Swapping residues in a minibinder against an Aeribacillus HPr domain-containing protein

The target was an HPr domain-containing protein from Aeribacillus, and the sequence used may represent just one domain of it.

Target sequence: MKKHEISVYLTKEMEPEYVISLVHEAIKFNSYILFQTKKLQLNAKSVLSMLGFSAFLEGHVVISAEGEDSLEAVKNLQDFLSPKCSKATSLA

The starting design was a 66-residue minibinder with two helices: MSKESFKEILEIYKKHEDPFKEIKEFAEKIEDDDEESMEELQKFADKLDKKYEDEDKYLLNLLMNS

Predicted structure:
Amino acid sequence: MKKHEISVYLTKEMEPEYVISLVHEAIKFNSYILFQTKKLQLNAKSVLSMLGFSAFLEGHVVISAEGEDSLEAVKNLQDFLSPKCSKATSLA
Amino acid sequence: MSKESFKEILEIYKKHEDPFKEIKEFAEKIEDDDEESMEELQKFADKLDKKYEDEDKYLLNLLMNS
Repeated sequence: MKKHEISVYLTKEMEPEYVISLVHEAIKFNSYILFQTKKLQLNAKSVLSMLGFSAFLEGHVVISAEGEDSLEAVKNLQDFLSPKCSKATSLA
Repeated sequence: MSKESFKEILEIYKKHEDPFKEIKEFAEKIEDDDEESMEELQKFADKLDKKYEDEDKYLLNLLMNS
């Protein structure tokens, strides 16, 4: 079974609609996907858990995926989250 | 994804948010080195996820069809 992990550093707050869209991205993949935060692990395909615990989606978060499409899953989710990982967008 | 789908998902979440809020408040009080409490936190979160599995399936269906 393929397993991939990737770290993201979330520096921006996610509104509920963004969290729902994140789950929508995750369900495109067959892999079992976890968001590993400092407090708990969240099932990326659980809408209620991702919304209920979205406050913990901050700082260092490890995205783990296990399945045949695990590499594609972590890369896609990292890319989806990149607007929330920016240390600074161009300061003007 | 449609505005109606987001609204319905948030309405269903609000009906189920109280148990998640309680666990979140417990989690915020756990110190970084209290591994036993973090294990208990994970157990409660897992139980909640399983308890609302049917509601979550409905919500996932809304997402897949949007």

The site on the target included two helical stretches, one bearing E17, I20, V23 and H24, the other V47, L48, S49, L51, G52, F53 and F56. Between them in sequence ran a segment of loop and strand that included K38 to S46. All structures and binding effects here were computed, not measured, and may be mistaken.

Each step made one swap in the binder and compared the result with the current lead, meaning the best design up to that point.

Step 1. With K24W, in the first helix, the modelled interface deteriorated sharply. The lysine had rested against target F56, whereas the tryptophan found no lasting partner. Contacts shifted along the helix, with binder L10 losing target I20 and binder Y13 losing target L51 and G52. The bulky ring may have changed how the helix sat, and the starting design remained the current lead.

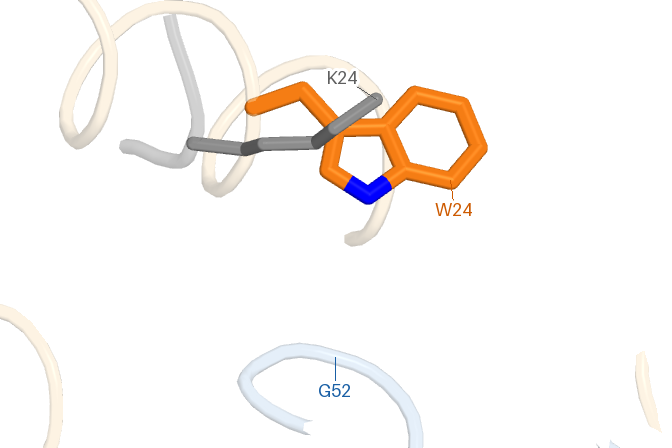
K24W near target G52, with the old binder laid onto the new pose, the old side chain in gray, the new one in orange and the target in blue. Throughout, dashed lines are the polar contacts of just the one model drawn; only those that persist from model to model count as bonds in the text.

Step 2. D56F, in the second helix, was strongly disfavored by the calculation. The aspartate had hydrogen-bonded to target S46 and to the backbone of target V47 and L48. Phenylalanine's side chain cannot make such bonds and needs more room, which may explain why this variant could not be placed reliably on the target.

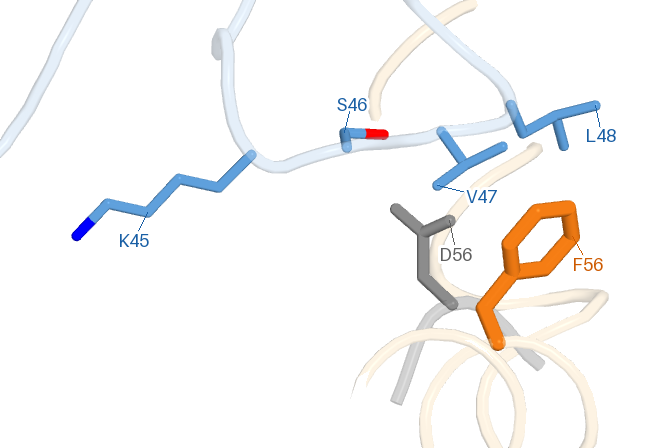
D56F with target K45, S46, V47 and L48.

Step 3. F20Y, in the first helix, scored above the current lead and was carried forward. Both rings lay against target L48, S49, G52 and F53, so tyrosine preserved the aromatic packing while adding a hydroxyl. Elsewhere, binder D56 gained packing against target L48, and binder D49 lost its hydrogen bond to target S46. These small shifts did not clearly explain the gain.

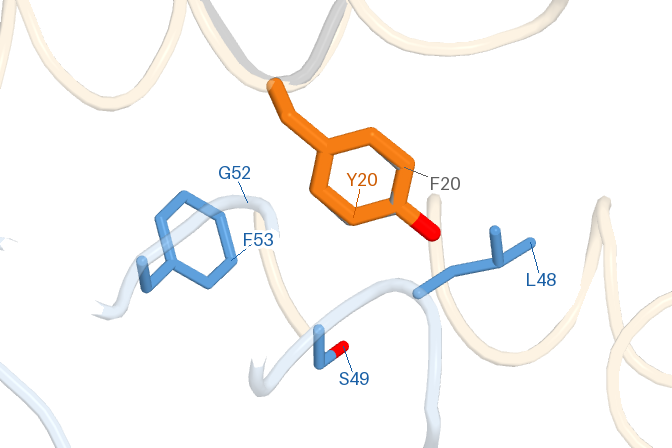
F20Y with target L48, S49, G52 and F53.

Step 4. L10R, in the first helix, left the prediction about level. The leucine had touched target I20 and L51, while the arginine lay against target P16 and formed a salt bridge with target E17. The charge pair may have offset the lost hydrophobic contact, but the swap was not kept.

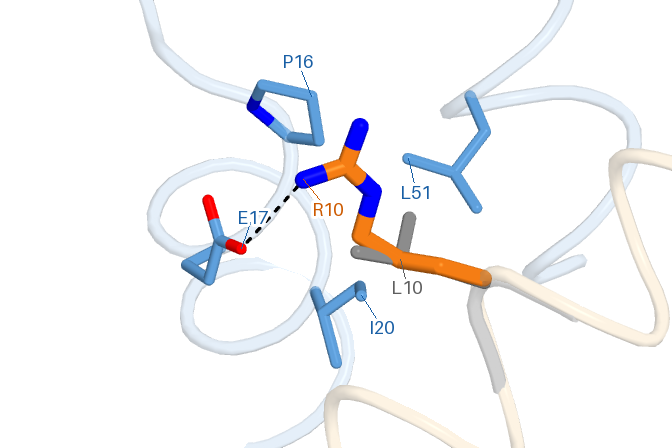
L10R with target P16, E17, I20 and L51.

Step 5. I30V, in the loop between the helices, was computed to be neutral and was set aside. Both residues hydrogen-bonded to target K39 through their own backbone, so shortening the side chain probably had little to disturb.

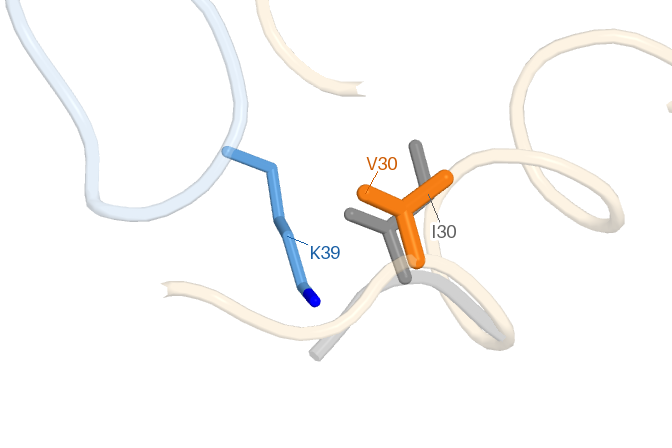
I30V beside target K39.

Step 6. L10E scored about the same as the current lead, which stayed in place. The glutamate gave up leucine's contacts with target I20 and L51 and put a negative charge near target E17. Binder D32 gained a salt bridge to target K39, as it had in the previous two steps. Since opposite charges fared alike, position 10 appeared tolerant, and the arginine's salt bridge had probably counted for little.

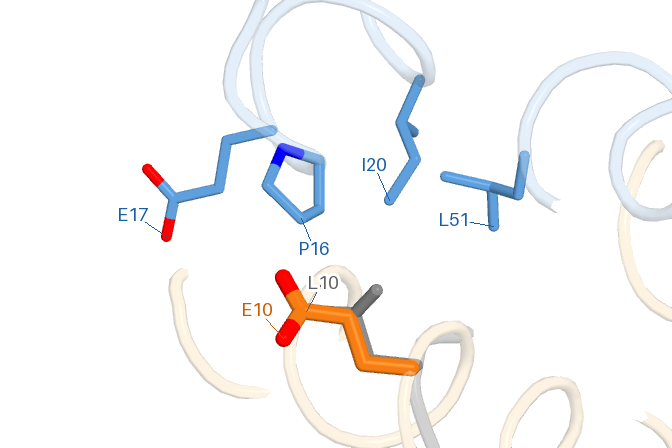
L10E with target P16, E17, I20 and L51.

Step 7. I9L, in the first helix, was expected to hurt binding badly. The isoleucine had leaned on target I20, and with leucine the calculation found no dependable arrangement of the complex. The two residues share a size but branch differently, so shape may have mattered here, although there were no trustworthy new contacts to show how.

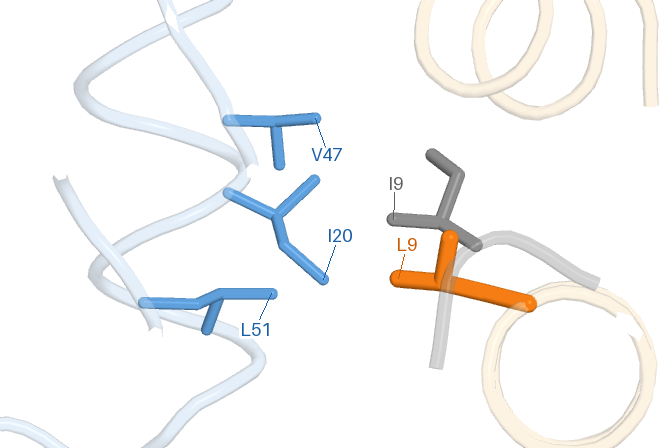
I9L with target I20, V47 and L51.

Step 8. Q42D, in the second helix, scored far below the current lead. The glutamine had touched target Q41 and hydrogen-bonded to its backbone, but the aspartate held no consistent contact. Being shorter and lacking a side-chain hydrogen-bond donor, it was probably unable to engage the target's strand.

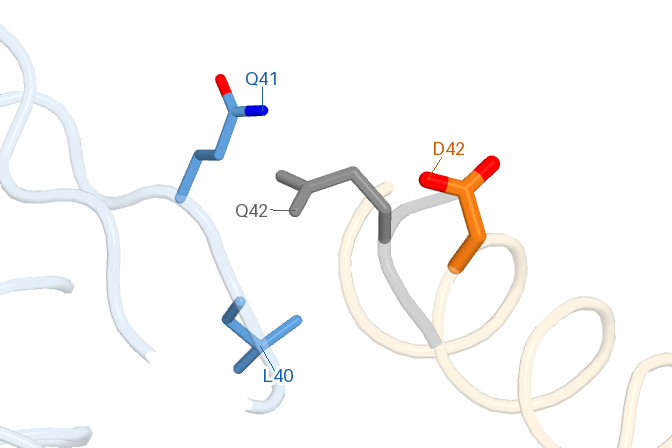
Q42D with target L40 and Q41.

Step 9. L41H, one position earlier, was computed to be highly unfavorable. The leucine had packed against target K39 and L40. The histidine stayed on target K39 and added a hydrogen bond to its backbone, but lost target L40, and contacts along the binder's first helix rearranged. The new bond apparently could not make up for the hydrophobic fit.

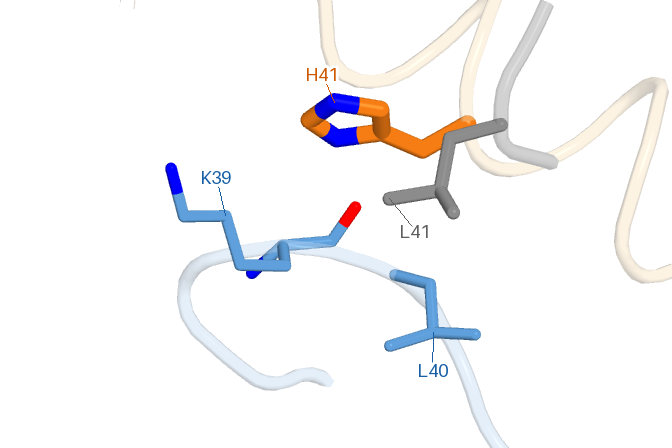
L41H with target K39 and L40.

Step 10. L63W, near the end of the second helix, made the modelled interface deteriorate severely. The leucine had nestled against target V23, H24 and I27, with its backbone hydrogen-bonded to that histidine. The variant's position on the target was uncertain, plausibly because tryptophan was too large for this spot.

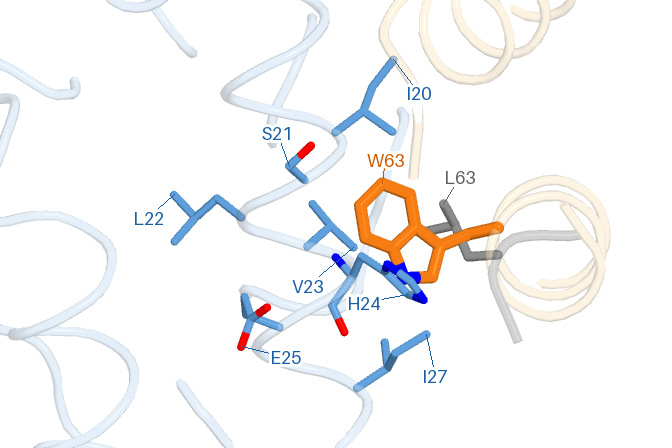
L63W, with the variant laid onto the earlier design's pose, near target residues including I20, V23, H24 and I27.

Step 11. M64N, at the next position, made no appreciable difference to the calculation and was not adopted. Methionine and asparagine each only grazed target I27, which suggested that this position lay at the edge of the interface, where polarity mattered little.

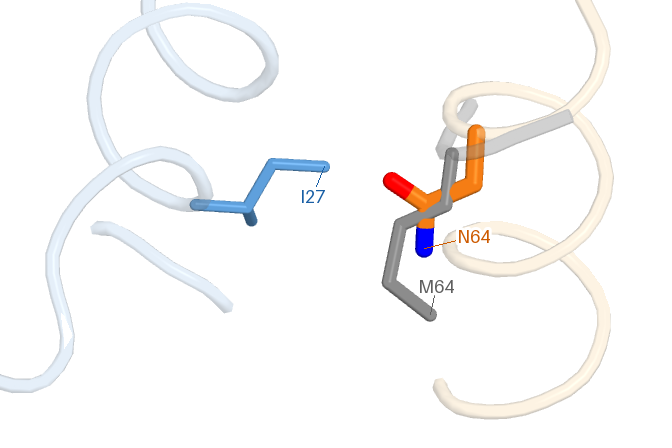
M64N beside target I27.

Step 12. L63T was heavily disfavored by the calculation. The threonine touched target I20 and H24 and hydrogen-bonded to the latter, but lost leucine's contacts with target V23 and I27. Binder L10 also came away from target I20 and L51. A short, polar side chain seemed unable to cover the hydrophobic surface that leucine reached.

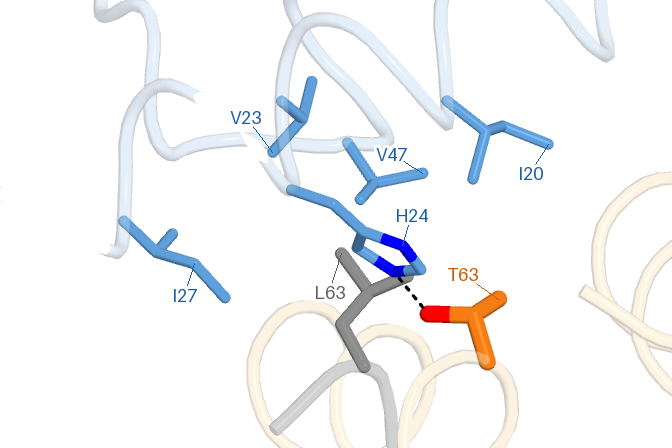
L63T with target I20, V23, H24, I27 and V47.

Step 13. With D56N the modelled interface improved, and the swap joined F20Y in the current lead. The asparagine still lay against target S46 and bonded to the backbone of target V47. It gave up aspartate's hydrogen bond to target S46 and its contacts with target L48, while binder D49 regained a bond to target S46. The contacts alone did not account for the gain, though a neutral amide may have been easier to bury than a charged carboxylate.

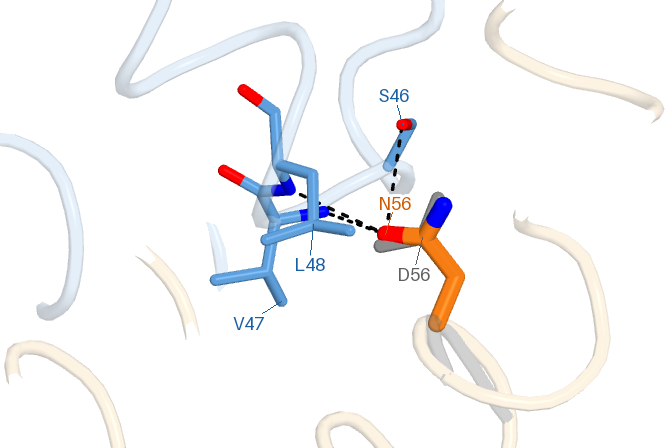
D56N with target S46, V47 and L48.

Step 14. K24A was expected neither to help nor to hurt, so the lysine stayed. Alanine still touched target F56, implying that the long, charged side chain was dispensable. Alongside step 1, this pointed to tryptophan's bulk, more than the loss of lysine, as the earlier problem.

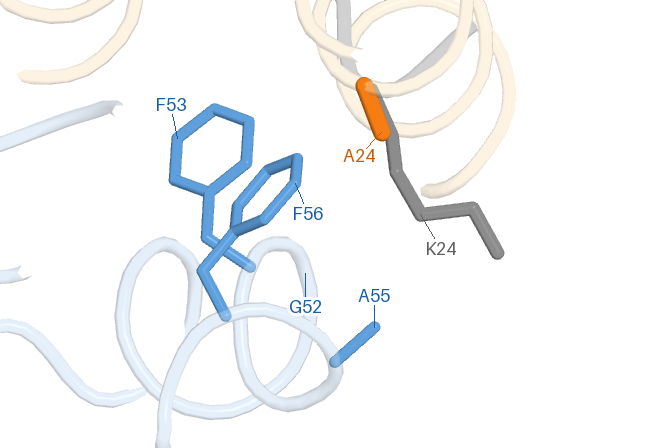
K24A with target G52, F53, A55 and F56.

Step 15. L63F scored far below the current lead. Like threonine, the phenylalanine met target I20 and H24 but not target V23 or I27, and the backbone hydrogen bond to target H24 disappeared. Hydrophobicity alone therefore seemed insufficient, and all three replacements were consistent with a need for leucine's size and shape.

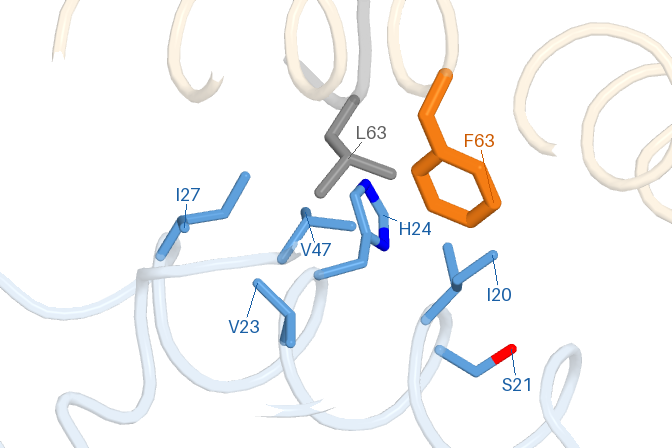
L63F among target residues including I20, V23, H24 and I27.

Step 16. Y20H was computed to be strongly unfavorable. The histidine retained tyrosine's contacts with target L48, G52 and F53 and added a hydrogen bond to the backbone of target L48, but no longer reached target S49. Its smaller, more polar ring probably covered this patch less well.

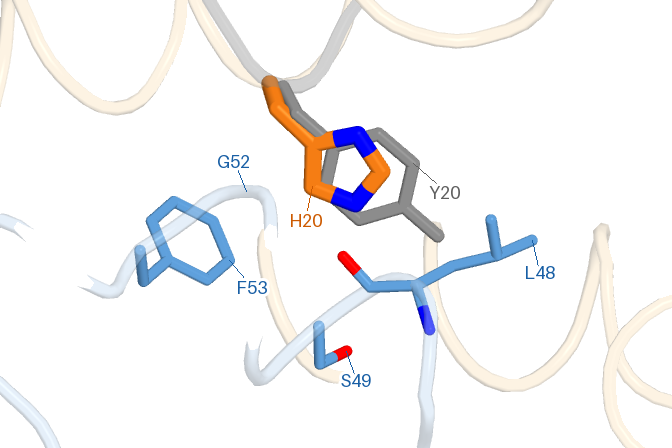
Y20H with target L48, S49, G52 and F53.

Step 17. Y20L was expected to hurt binding greatly. The leucine merely brushed target L48 and G52 and lost tyrosine's contacts with target S49 and F53. Glycine leaves a shallow, open patch on a helix, and the surface around target G52 seemed to suit a broad aromatic ring better than a branched aliphatic group.

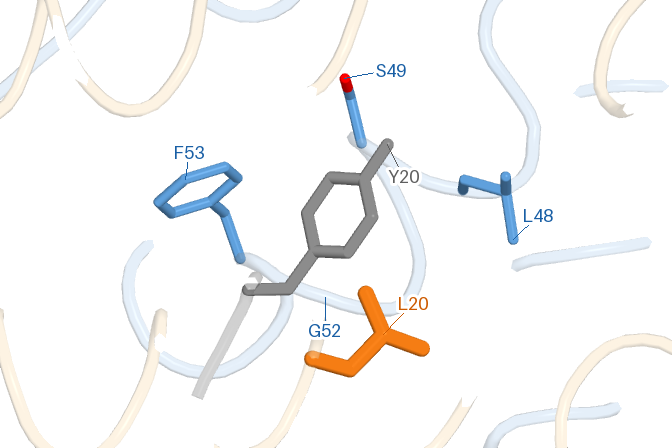
Y20L with target L48, S49, G52 and F53.

Step 18. A45I, in the second helix, was favored by the calculation and entered the current lead. The alanine had touched only target F53, whereas the isoleucine also reached target L40 and L42. Binder L48 came against target F53, and binder L60 against target V47. Polar links were lost from binder I30, D32 and D49 to target K39, K38 and S46, respectively, so the fuller hydrophobic packing apparently outweighed them.

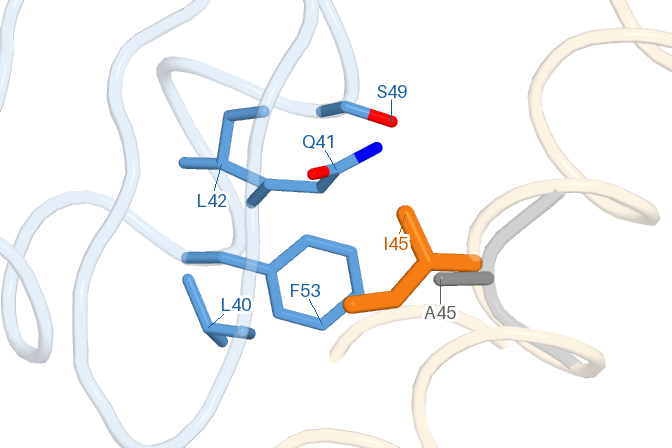
A45I with target L40, Q41, L42, S49 and F53.

The best design overall carried F20Y + A45I + D56N. It scored far above the starting design, and its interface was predicted with confidence.

Final sequence: MSKESFKEILEIYKKHEDPYKEIKEFAEKIEDDDEESMEELQKFIDKLDKKYEDENKYLLNLLMNS

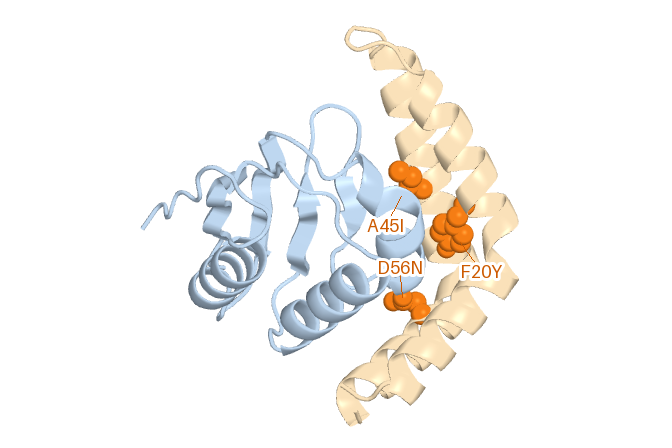
The whole final complex, with the target in pale blue, the binder in pale orange and the side chains changed by F20Y + A45I + D56N as orange spheres.

Against this target, the predictions favored closely fitted hydrophobic side chains. Binder position 20 did best with a broad aromatic ring, tyrosine ahead of phenylalanine, over target L48, S49, G52 and F53. Isoleucine at binder position 45 was preferred to alanine against target L40, L42 and F53. The calculation also favored keeping binder I9 on target I20, binder L41 on target K39 and L40, and binder L63 on target V23 and H24. At two polar positions it preferred amides that reached the target's backbone: glutamine at binder position 42 and asparagine at 56.

The predictions argued against large aromatics at binder positions 24, 56 and 63, histidine or leucine at 20, leucine at 9, histidine at 41, aspartate at 42 and threonine at 63. Binder positions 10, 30 and 64 tolerated the swaps tried, as 24 tolerated alanine, but none offered a computed gain. Where a swap added a hydrogen bond at the expense of packing, the predictions favored keeping the packing.